# Side-chain replacements in a nanobody designed against an AraC family regulator

The starting design was a 125-residue nanobody (VHH) that could not be placed with confidence on its target, an AraC family transcriptional regulator from Betaproteobacteria. All structures and effects were computed rather than measured, with each effect reflecting how a predicted interface was rated.

Target, possibly one domain of the protein: MTLYSTFEAFKAAAEEEGFDEVLVREWGPLHETAEHEHPFDVRAQMVSGDFWLTLNGQTQHLKPGDTFRVPRHTRHSEKYGPAGATFWAARAN

Starting nanobody: QVQLVESGGGSVQAGGSLRLSCAASGSTSSISVVGWFRQAPGKEREGVAALNVRSGYKYYANSVKGRFTVSLDNAKNTVYLQMNSLKPEDTALYYCAAYAYYYDDDYDFYFESYWGQGTQVTVSA

This is the structural model for those sequences.
Amino acid sequence: MTLYSTFEAFKAAAEEEGFDEVLVREWGPLHETAEHEHPFDVRAQMVSGDFWLTLNGQTQHLKPGDTFRVPRHTRHSEKYGPAGATFWAARAN
Amino acid sequence: QVQLVESGGGSVQAGGSLRLSCAASGSTSSISVVGWFRQAPGKEREGVAALNVRSGYKYYANSVKGRFTVSLDNAKNTVYLQMNSLKPEDTALYYCAAYAYYYDDDYDFYFESYWGQGTQVTVSA
């Protein structure tokens, strides 16, 4: 498991692995999403806050330094903690 | 645009109670979360309580659990913070904040936060 200390390092590594869109994503306190999906793969690293990802009927609690993946066309839902969350996301379109 | 107005602050002796109000006006239909924060002199601002107005989920900081209760009056677009068993350590400027999420398409969205000016709470020993 490789953790990056800067967005630039995360982005460079993701692009080398074939991800073509790399973003900083920020979420406010206690935000919840409905179940949804997207047509791209996501690989991400948590930077701050708390995030609960529900995917395939299982919920992961993700904290700073944790990584996660959401494959394309996978139904998932999201809940964010009282301080919100920030993660770096790499997308493969 | 959302405007938030706090009220209900004041001075009280330890063990007393106060009820803060956060009245929201403007384009409030996108608000999904309202939170209460406080900042004491010389300290960082901290989250105290919050309410997800869609799910009803409530959050409380450990320092206030069992003493503070957050609630919503939908008819008045107002969120309340009932503060019981107040301690000198609760002395702070209390703010409400509202979080609105906007969707541009299926995969992209952003959020905005709106803040009131704050209401002072002072608890005497």
């Amino acid at each position: 498991m490789t953790l990056y200390s800067t967005f630039e390092a995360f982005k460079a590594a993701a692009e080398e692995e074939g991800f073509d869109e790399v973003l900083v994503r920020e979420w406010g306190p206690l935000h919840e999403t409905a179940e949804h999906e997207h047509p791209f793969d996501v690989r991400a690293q948590m930077v701050s806050g708390d995030f609960w990802l529900t995917l395939n009927g299982q919920t992961q609690h993700l904290k700073p330094g944790d990584t996660f993946r959401v494959p394309r066309h996978t139904r998932h839902s999201e809940k964010y903690g009282p301080a919100g969350a920030t993660f770096w996301a790499a997308r493969a379109n | 645009q959302v405007q938030l107005v706090e009220s209900g602050g004041g001075s009280v002796q330890a063990g007393g109670s106060l009820r803060l109000s956060c009245a929201a006006s403007g384009s409030t239909s996108s608000i999904s979360v309202v939170g209460w924060f406080r900042q004491a002199p010389g300290k960082e601002r901290e989250g105290v309580a919050a309410l997800n107005v869609r799910s009803g989920y409530k959050y409380y900081a450990n320092s206030v659990k069992g003493r503070f209760t957050v609630s919503l009056d939908n008819a008045k677009n107002t969120v309340y913070l009932q503060m019981n068993s107040l301690k000198p350590e609760d002395t702070a400027l209390y703010y409400c904040a509202a979080y609105a999420y906007y969707y541009d398409d299926d995969y992209d969205f952003y959020f905005e936060s709106y803040w009131g000016q704050g209401t002072q709470v002072t608890v005497s020993a």

Numbering was sequential along each chain and followed no antibody scheme. Residues belong to the nanobody unless marked as the target's. Each mutant was built from and compared with the template, the best design up to that point.

## CDR2 and the end of CDR3

Asn52Tyr in CDR2, with Phe109Leu and Phe111Leu in CDR3, reduced predicted binding. Neither design had a reliable pose, so contacts could not explain the difference.

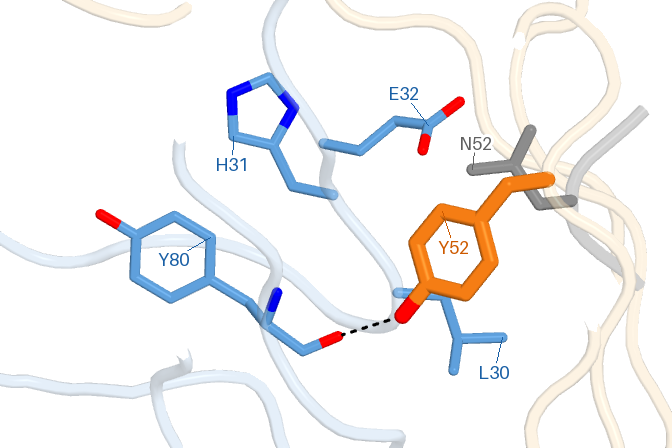
Asn52Tyr is shown with the old side chain in gray, the new one in orange, and target Leu30, His31, Glu32 and Tyr80 in blue. Each close-up shows one of several predicted models, with close polar atoms joined by dashes; the discussion ignores those that don't recur across predictions.

The CDR3 replacements Tyr103Ile, Phe109Tyr and Phe111Gln improved predicted binding, and this mutant became the template. A defined pose emerged, in which Tyr109 lay against target Trp27, Thr33 and His36 and made a backbone hydrogen bond to target Arg25. Gln111 rested on target Trp27 and hydrogen-bonded to the backbone of target Gly28, while Ile103 made no lasting contact. Side chains combining packing surface with polar groups may have suited this strand and loop, although no replacement was tested alone.

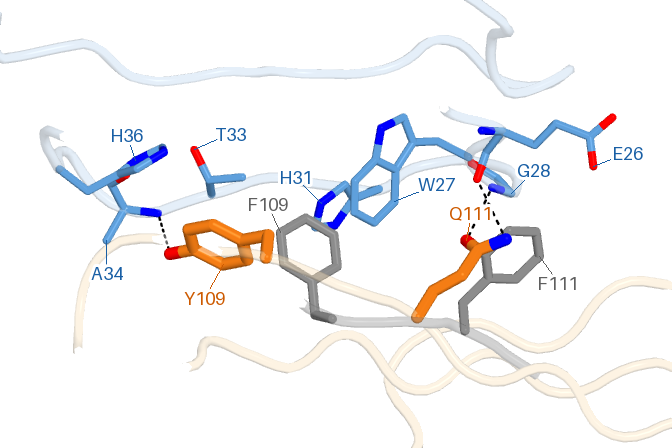
Phe109Tyr and Phe111Gln are shown with target Trp27, Gly28, Thr33 and His36.

With Leu51Arg in CDR2 and Tyr107His and Tyr109Phe in CDR3, predicted affinity fell. Position 51 still only grazed target Leu30, and Phe109 kept the tyrosine's contacts. The clearest change, and a possible cause, was at 107, where tyrosine had covered target His38, Pro39 and Phe40 but histidine merely brushed target Glu37.

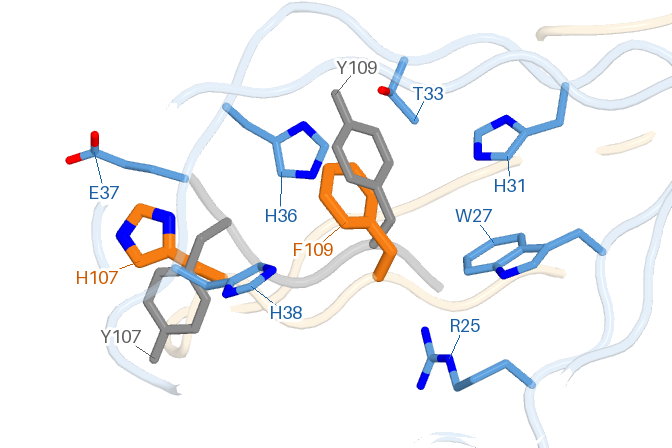
Tyr109Phe and Tyr107His are shown with target Trp27, His36, Glu37 and His38.

Tyr101Thr, Tyr107His and Gln111Tyr, all in CDR3, left predicted binding unchanged. Tyr101 had packed against target Trp27, Gly28 and His31 and hydrogen-bonded to the target backbone at Gly28 and Pro29, whereas threonine offered only a hydrogen bond to target His31. Tyr111 kept the glutamine's backbone bond and spread across target Glu26 to Gly28. Asp106 reached target Phe40, and Asp108 approached the like-charged target Glu78. The new packing may have offset the losses, which again included the packing at 107.

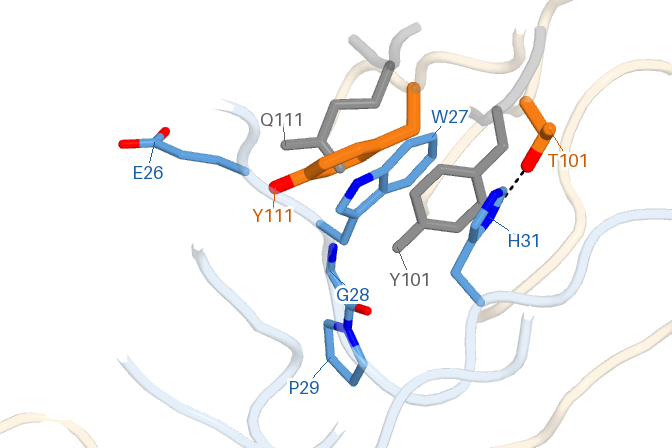
Gln111Tyr and Tyr101Thr are shown with target Glu26 to Pro29 and His31.

## Around target Gly28, Pro29 and Leu30

Tyr57Thr in CDR2, combined with Tyr99Pro and Tyr109Ser in CDR3, was predicted to be severely damaging. The mutant had no dependable pose. It lacked the rings that had met target Leu30 (Tyr57), Gly28 and Pro29 (Tyr99), and Trp27 (Tyr109), and proline may also have distorted CDR3.

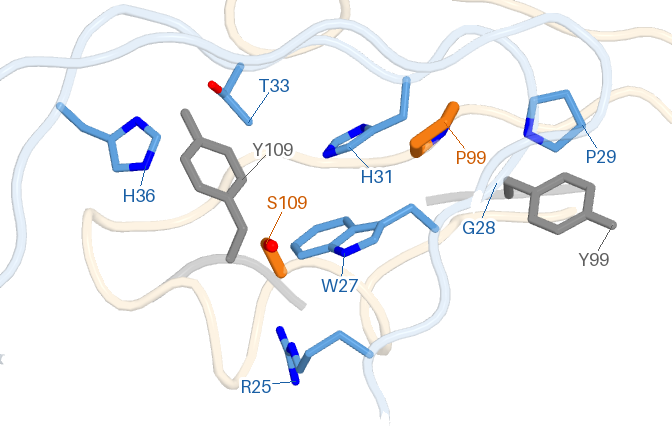
Tyr109Ser and Tyr99Pro are shown with target Trp27, Gly28, Pro29 and His36.

For Val33Trp in CDR1, together with Asn52Tyr and Gln111Phe, predicted affinity fell sharply. Val33 had packed against target Leu30, with Asn52 at its margin, so larger rings may have crowded that spot. Phenylalanine also lacked the hydrogen-bonding amide of Gln111. The mutant could not be placed reliably enough to check either explanation.

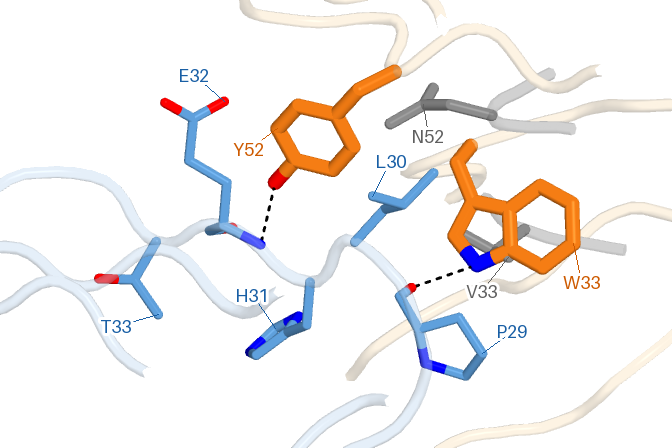
Val33Trp and Asn52Tyr are shown with target Pro29 to Thr33.

Tyr59Phe in CDR2, with Tyr99His and Tyr101Asn, greatly reduced predicted binding, and the pose became uncertain. Tyr59, which had leaned on target Pro82, lost only its hydroxyl. Shrinking both CDR3 tyrosines around target Gly28 seemed the likelier cause, since glycine leaves backbone exposed for broad rings to cover.

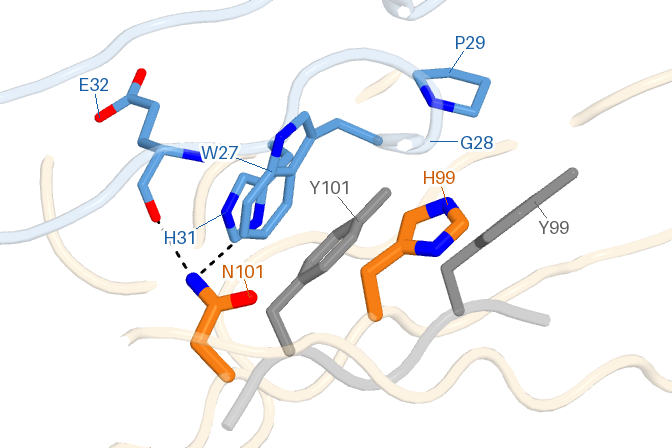
Tyr101Asn and Tyr99His are shown with target Trp27, Gly28, Pro29 and His31.

Ser30Arg in CDR1, with Tyr57Asp and Gln111Phe, was predicted to be damaging and gave no clear pose. Ser30 had made no persistent contact. The cost may have come from losing Tyr57's packing on target Leu30 or Gln111's bond to the target backbone.

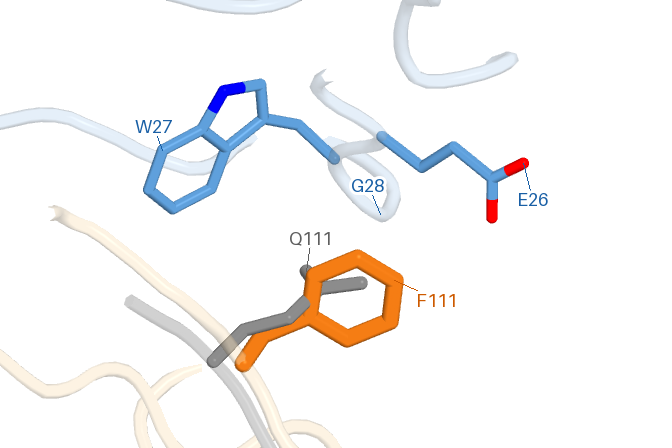
Gln111Phe is shown with target Glu26, Trp27 and Gly28.

## Target Pro82 and the charged flanks

After Tyr59Arg was combined with Tyr107Phe and Asp108Gly in CDR3, predicted affinity fell, and the placement was unresolved. Asp108 had formed salt bridges with target Arg25 and Arg91. Glycine removed that charge and may have loosened the loop, though its effect was not isolated.

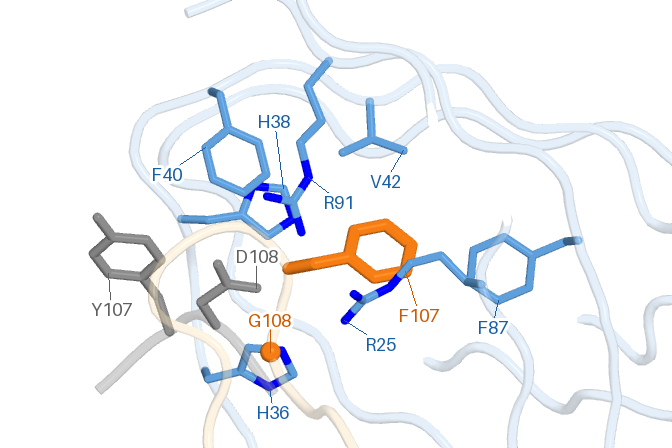
Tyr107Phe and Asp108Gly are laid onto the template's pose, with target Arg25, His38, Phe40 and Arg91.

Asn52Asp, Tyr59Arg and Tyr109His were predicted to be tolerated, with no net gain. Asp52 remained marginal, while Arg59 packed against target Leu30 and Pro82, suggesting that position 59 did not require a ring. His109 stayed on target Trp27 and Thr33 and exchanged contacts with target Arg25 and His36 for hydrogen bonds to target His31 and Glu78. Framework Phe37 and CDR2 Ala50 also met target Pro29.

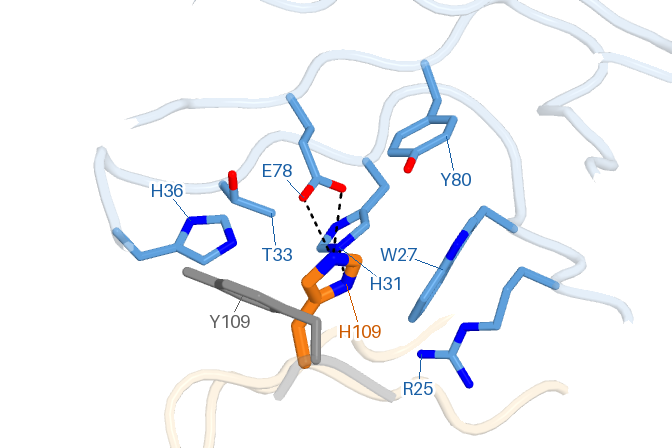
Tyr109His is shown with target Trp27, His31, Thr33 and Glu78.

The CDR3 mutant Tyr101Arg, Asp108Thr and Gln111Gly had far lower predicted affinity and no convincing pose. It removed the salt-bridging aspartate along with side chains that had held target Trp27 and the adjoining backbone, probably too much to lose at once.

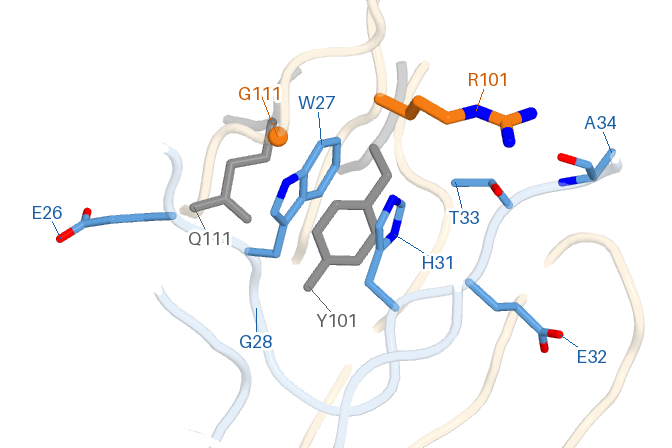
Tyr101Arg and Gln111Gly are shown with target Trp27, Gly28 and His31.

With Leu51Gly, Tyr59Ile and Tyr107Met, predicted binding was essentially unchanged. Gly51, like leucine, scarcely reached target Leu30, and Met107 gave up the tyrosine's packing on target His38 to Phe40. In possible compensation, nonpolar Ile59 contacted both target Leu30 and Pro82, and Phe37 and Ala50 closed on target Pro29.

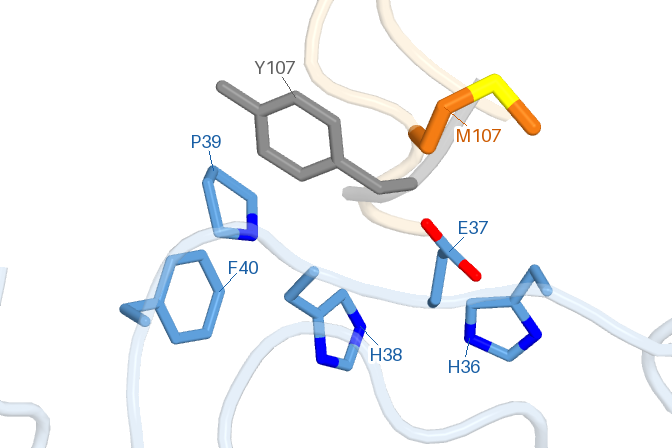
Tyr107Met is shown with target His36 to Phe40.

Asn52Arg, paired with Asp105Ser in CDR3, was predicted to be neutral. The longer, positive Arg52 formed a salt bridge with target Glu32, while position 105 had no stable contact in either form. The contacts did not explain why the new bridge brought no gain.

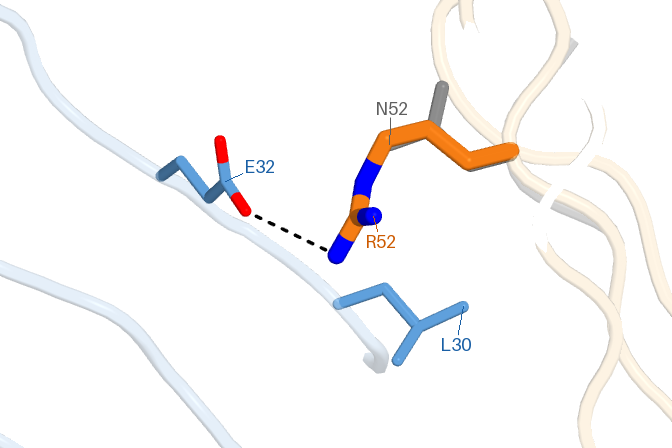
Asn52Arg is shown with target Leu30 and Glu32.

Tyr99Asn, Tyr110Arg and Gln111Arg in CDR3 strongly reduced predicted binding and left the pose undefined. Tyr110 had only skimmed target Trp27, so the loss more plausibly arose from changing Tyr99 and Gln111, both of which had engaged target Gly28.

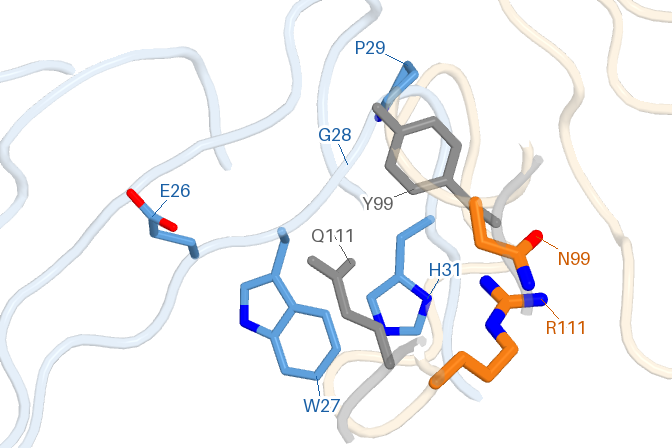
Gln111Arg and Tyr99Asn are laid onto the template's pose, with target Glu26 to Pro29.

Asn52Arg with Tyr110Lys was predicted to be advantageous, and both replacements entered the template. Arg52 again paired with target Glu32, Lys110 stayed at the fringe of target Trp27, and Asp108 lost its bridge to target Arg91. Because Asn52Arg had brought no gain alongside Asp105Ser, the accompanying replacement appeared to matter, for reasons the contacts did not reveal.

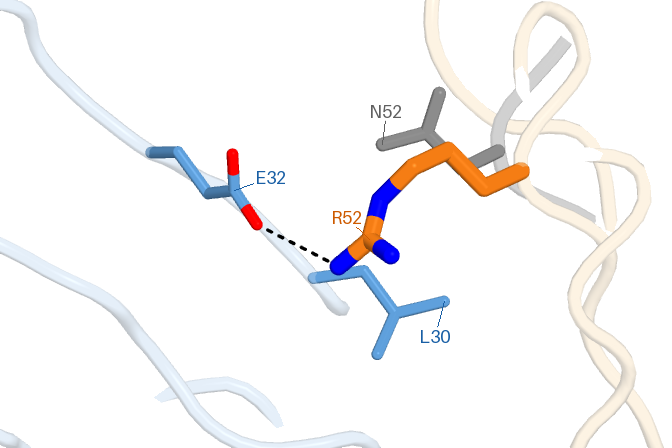
Asn52Arg is shown beside target Leu30 and Glu32.

## CDR2 and CDR3 along target Glu26 to Ala34

On this template, Tyr59Trp, Tyr107Val and Gln111Tyr made predicted affinity fall steeply, and no reliable pose remained. Gln111 had bonded to the target backbone at Glu26 and Gly28, but tyrosine there had been tolerated earlier, as had lost packing at 107. The bulk of tryptophan near target Pro82, or the combination, may have been responsible.

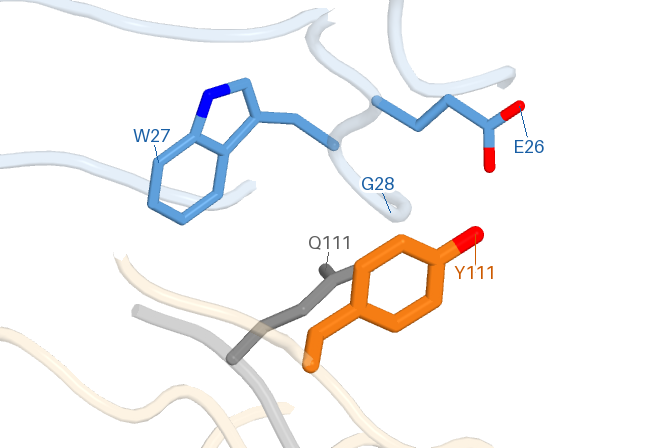
Gln111Tyr is shown with target Glu26, Trp27 and Gly28.

With Arg54Lys and Tyr57Asp in CDR2 and Ala100Ile in CDR3, predicted affinity rose, and the mutant became the template. None of the new side chains contacted the target consistently. As position 57 released target Leu30, Ala50 and Tyr59 packed against that leucine and Arg52 hydrogen-bonded to its backbone. Tyr101 lost its packing on target Trp27, as did Tyr107 on target His38 and Pro39. The benefit therefore seemed indirect, perhaps a closer fit of CDR2 around the leucine.

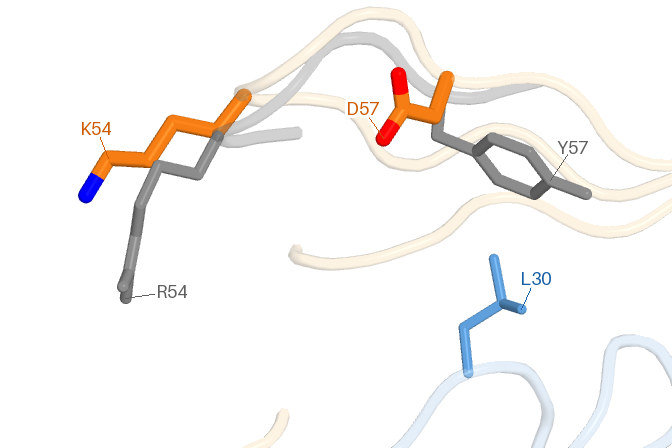
Tyr57Asp and Arg54Lys are shown with target Leu30.

Val33Asn, Ala50Asp and Tyr109Ile, one in each CDR, were predicted to be highly damaging, and the nanobody lost its defined placement. Val33 had packed against target Pro29 and Leu30, and Ala50 against the same leucine, a nonpolar patch where an amide or charge would probably be costly to bury. Isoleucine also removed the ring that had met target Trp27, His31 and Thr33.

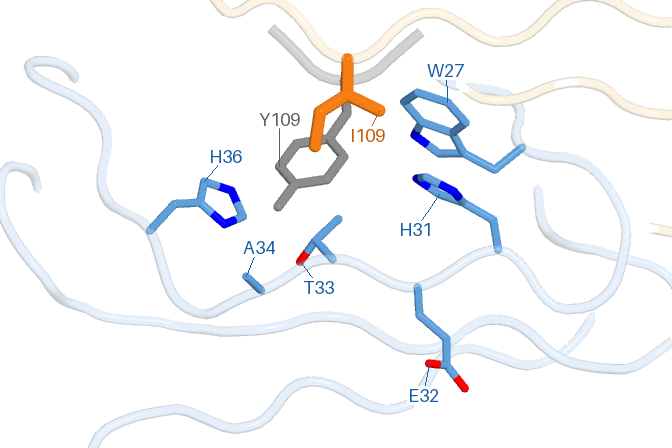
Tyr109Ile is laid onto the template's pose, with target Trp27, His31, Thr33 and Ala34.

Tyr59Trp, Tyr109Trp and Lys110Gln reduced predicted binding. Trp109 lost the bond to target Ala34 but reached target Arg25 and His36, and Gln110 remained peripheral. Other CDR3 contacts returned, including the bridge from Asp108 to target Arg25. However, positions 50 and 59 lost their packing on target Leu30, and Phe37 on target Pro29, which suggested that the grip on this patch mattered more than added CDR3 contacts.

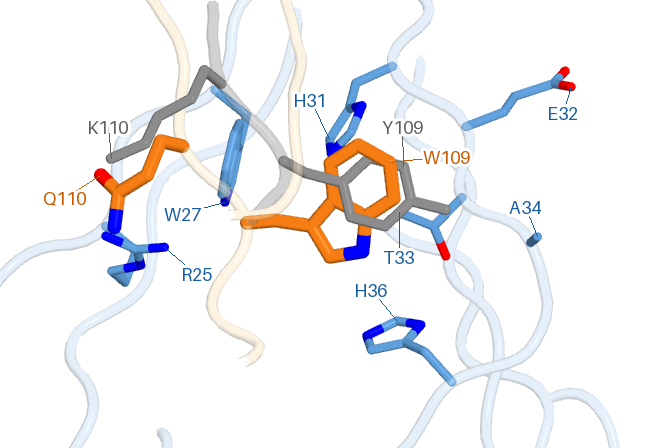
Tyr109Trp and Lys110Gln are shown with target Arg25, Trp27, His31 and His36.

## The interface as a whole

The best design carried Asn52Arg, Arg54Lys, Tyr57Asp, Ala100Ile, Tyr103Ile, Phe109Tyr, Tyr110Lys and Phe111Gln. Its predicted binding was greatly improved over the start, although its interface was modelled with only moderate confidence.

Final nanobody: QVQLVESGGGSVQAGGSLRLSCAASGSTSSISVVGWFRQAPGKEREGVAALRVKSGDKYYANSVKGRFTVSLDNAKNTVYLQMNSLKPEDTALYYCAAYIYYIDDDYDYKQESYWGQGTQVTVSA

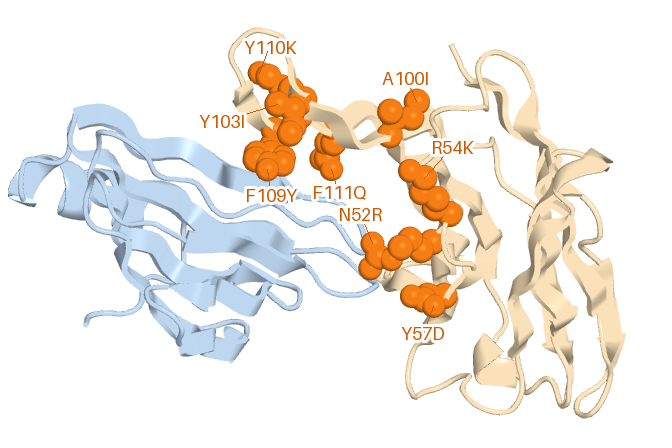
The final complex is shown with the target in pale blue, the nanobody in pale orange, and side chains that differ from the start as orange spheres.

The predictions favored a binder that enclosed target Pro29 and Leu30 with nonpolar surface from the small Val33 and Ala50 and the aromatic Phe37, Tyr59 and Tyr99. Beside this patch, the long, positive Arg52 reached target Glu32. In CDR3, they favored side chains able both to pack and to hydrogen-bond to the target backbone: Tyr101 at target Gly28 and Pro29, Tyr109 at target Ala34, and Gln111 at target Glu26 and Gly28, with the latter two also resting on target Trp27. Packing by Tyr57 and Tyr107 appeared dispensable when other contacts formed.

The predictions disfavored mutants with bulky or polar residues at 33, a negative charge at 50, tyrosine at 52, tryptophan at 59, loss of Tyr99, or a non-aromatic residue at 109. Because every mutant combined replacements, these preferences remained inferences about the individual positions.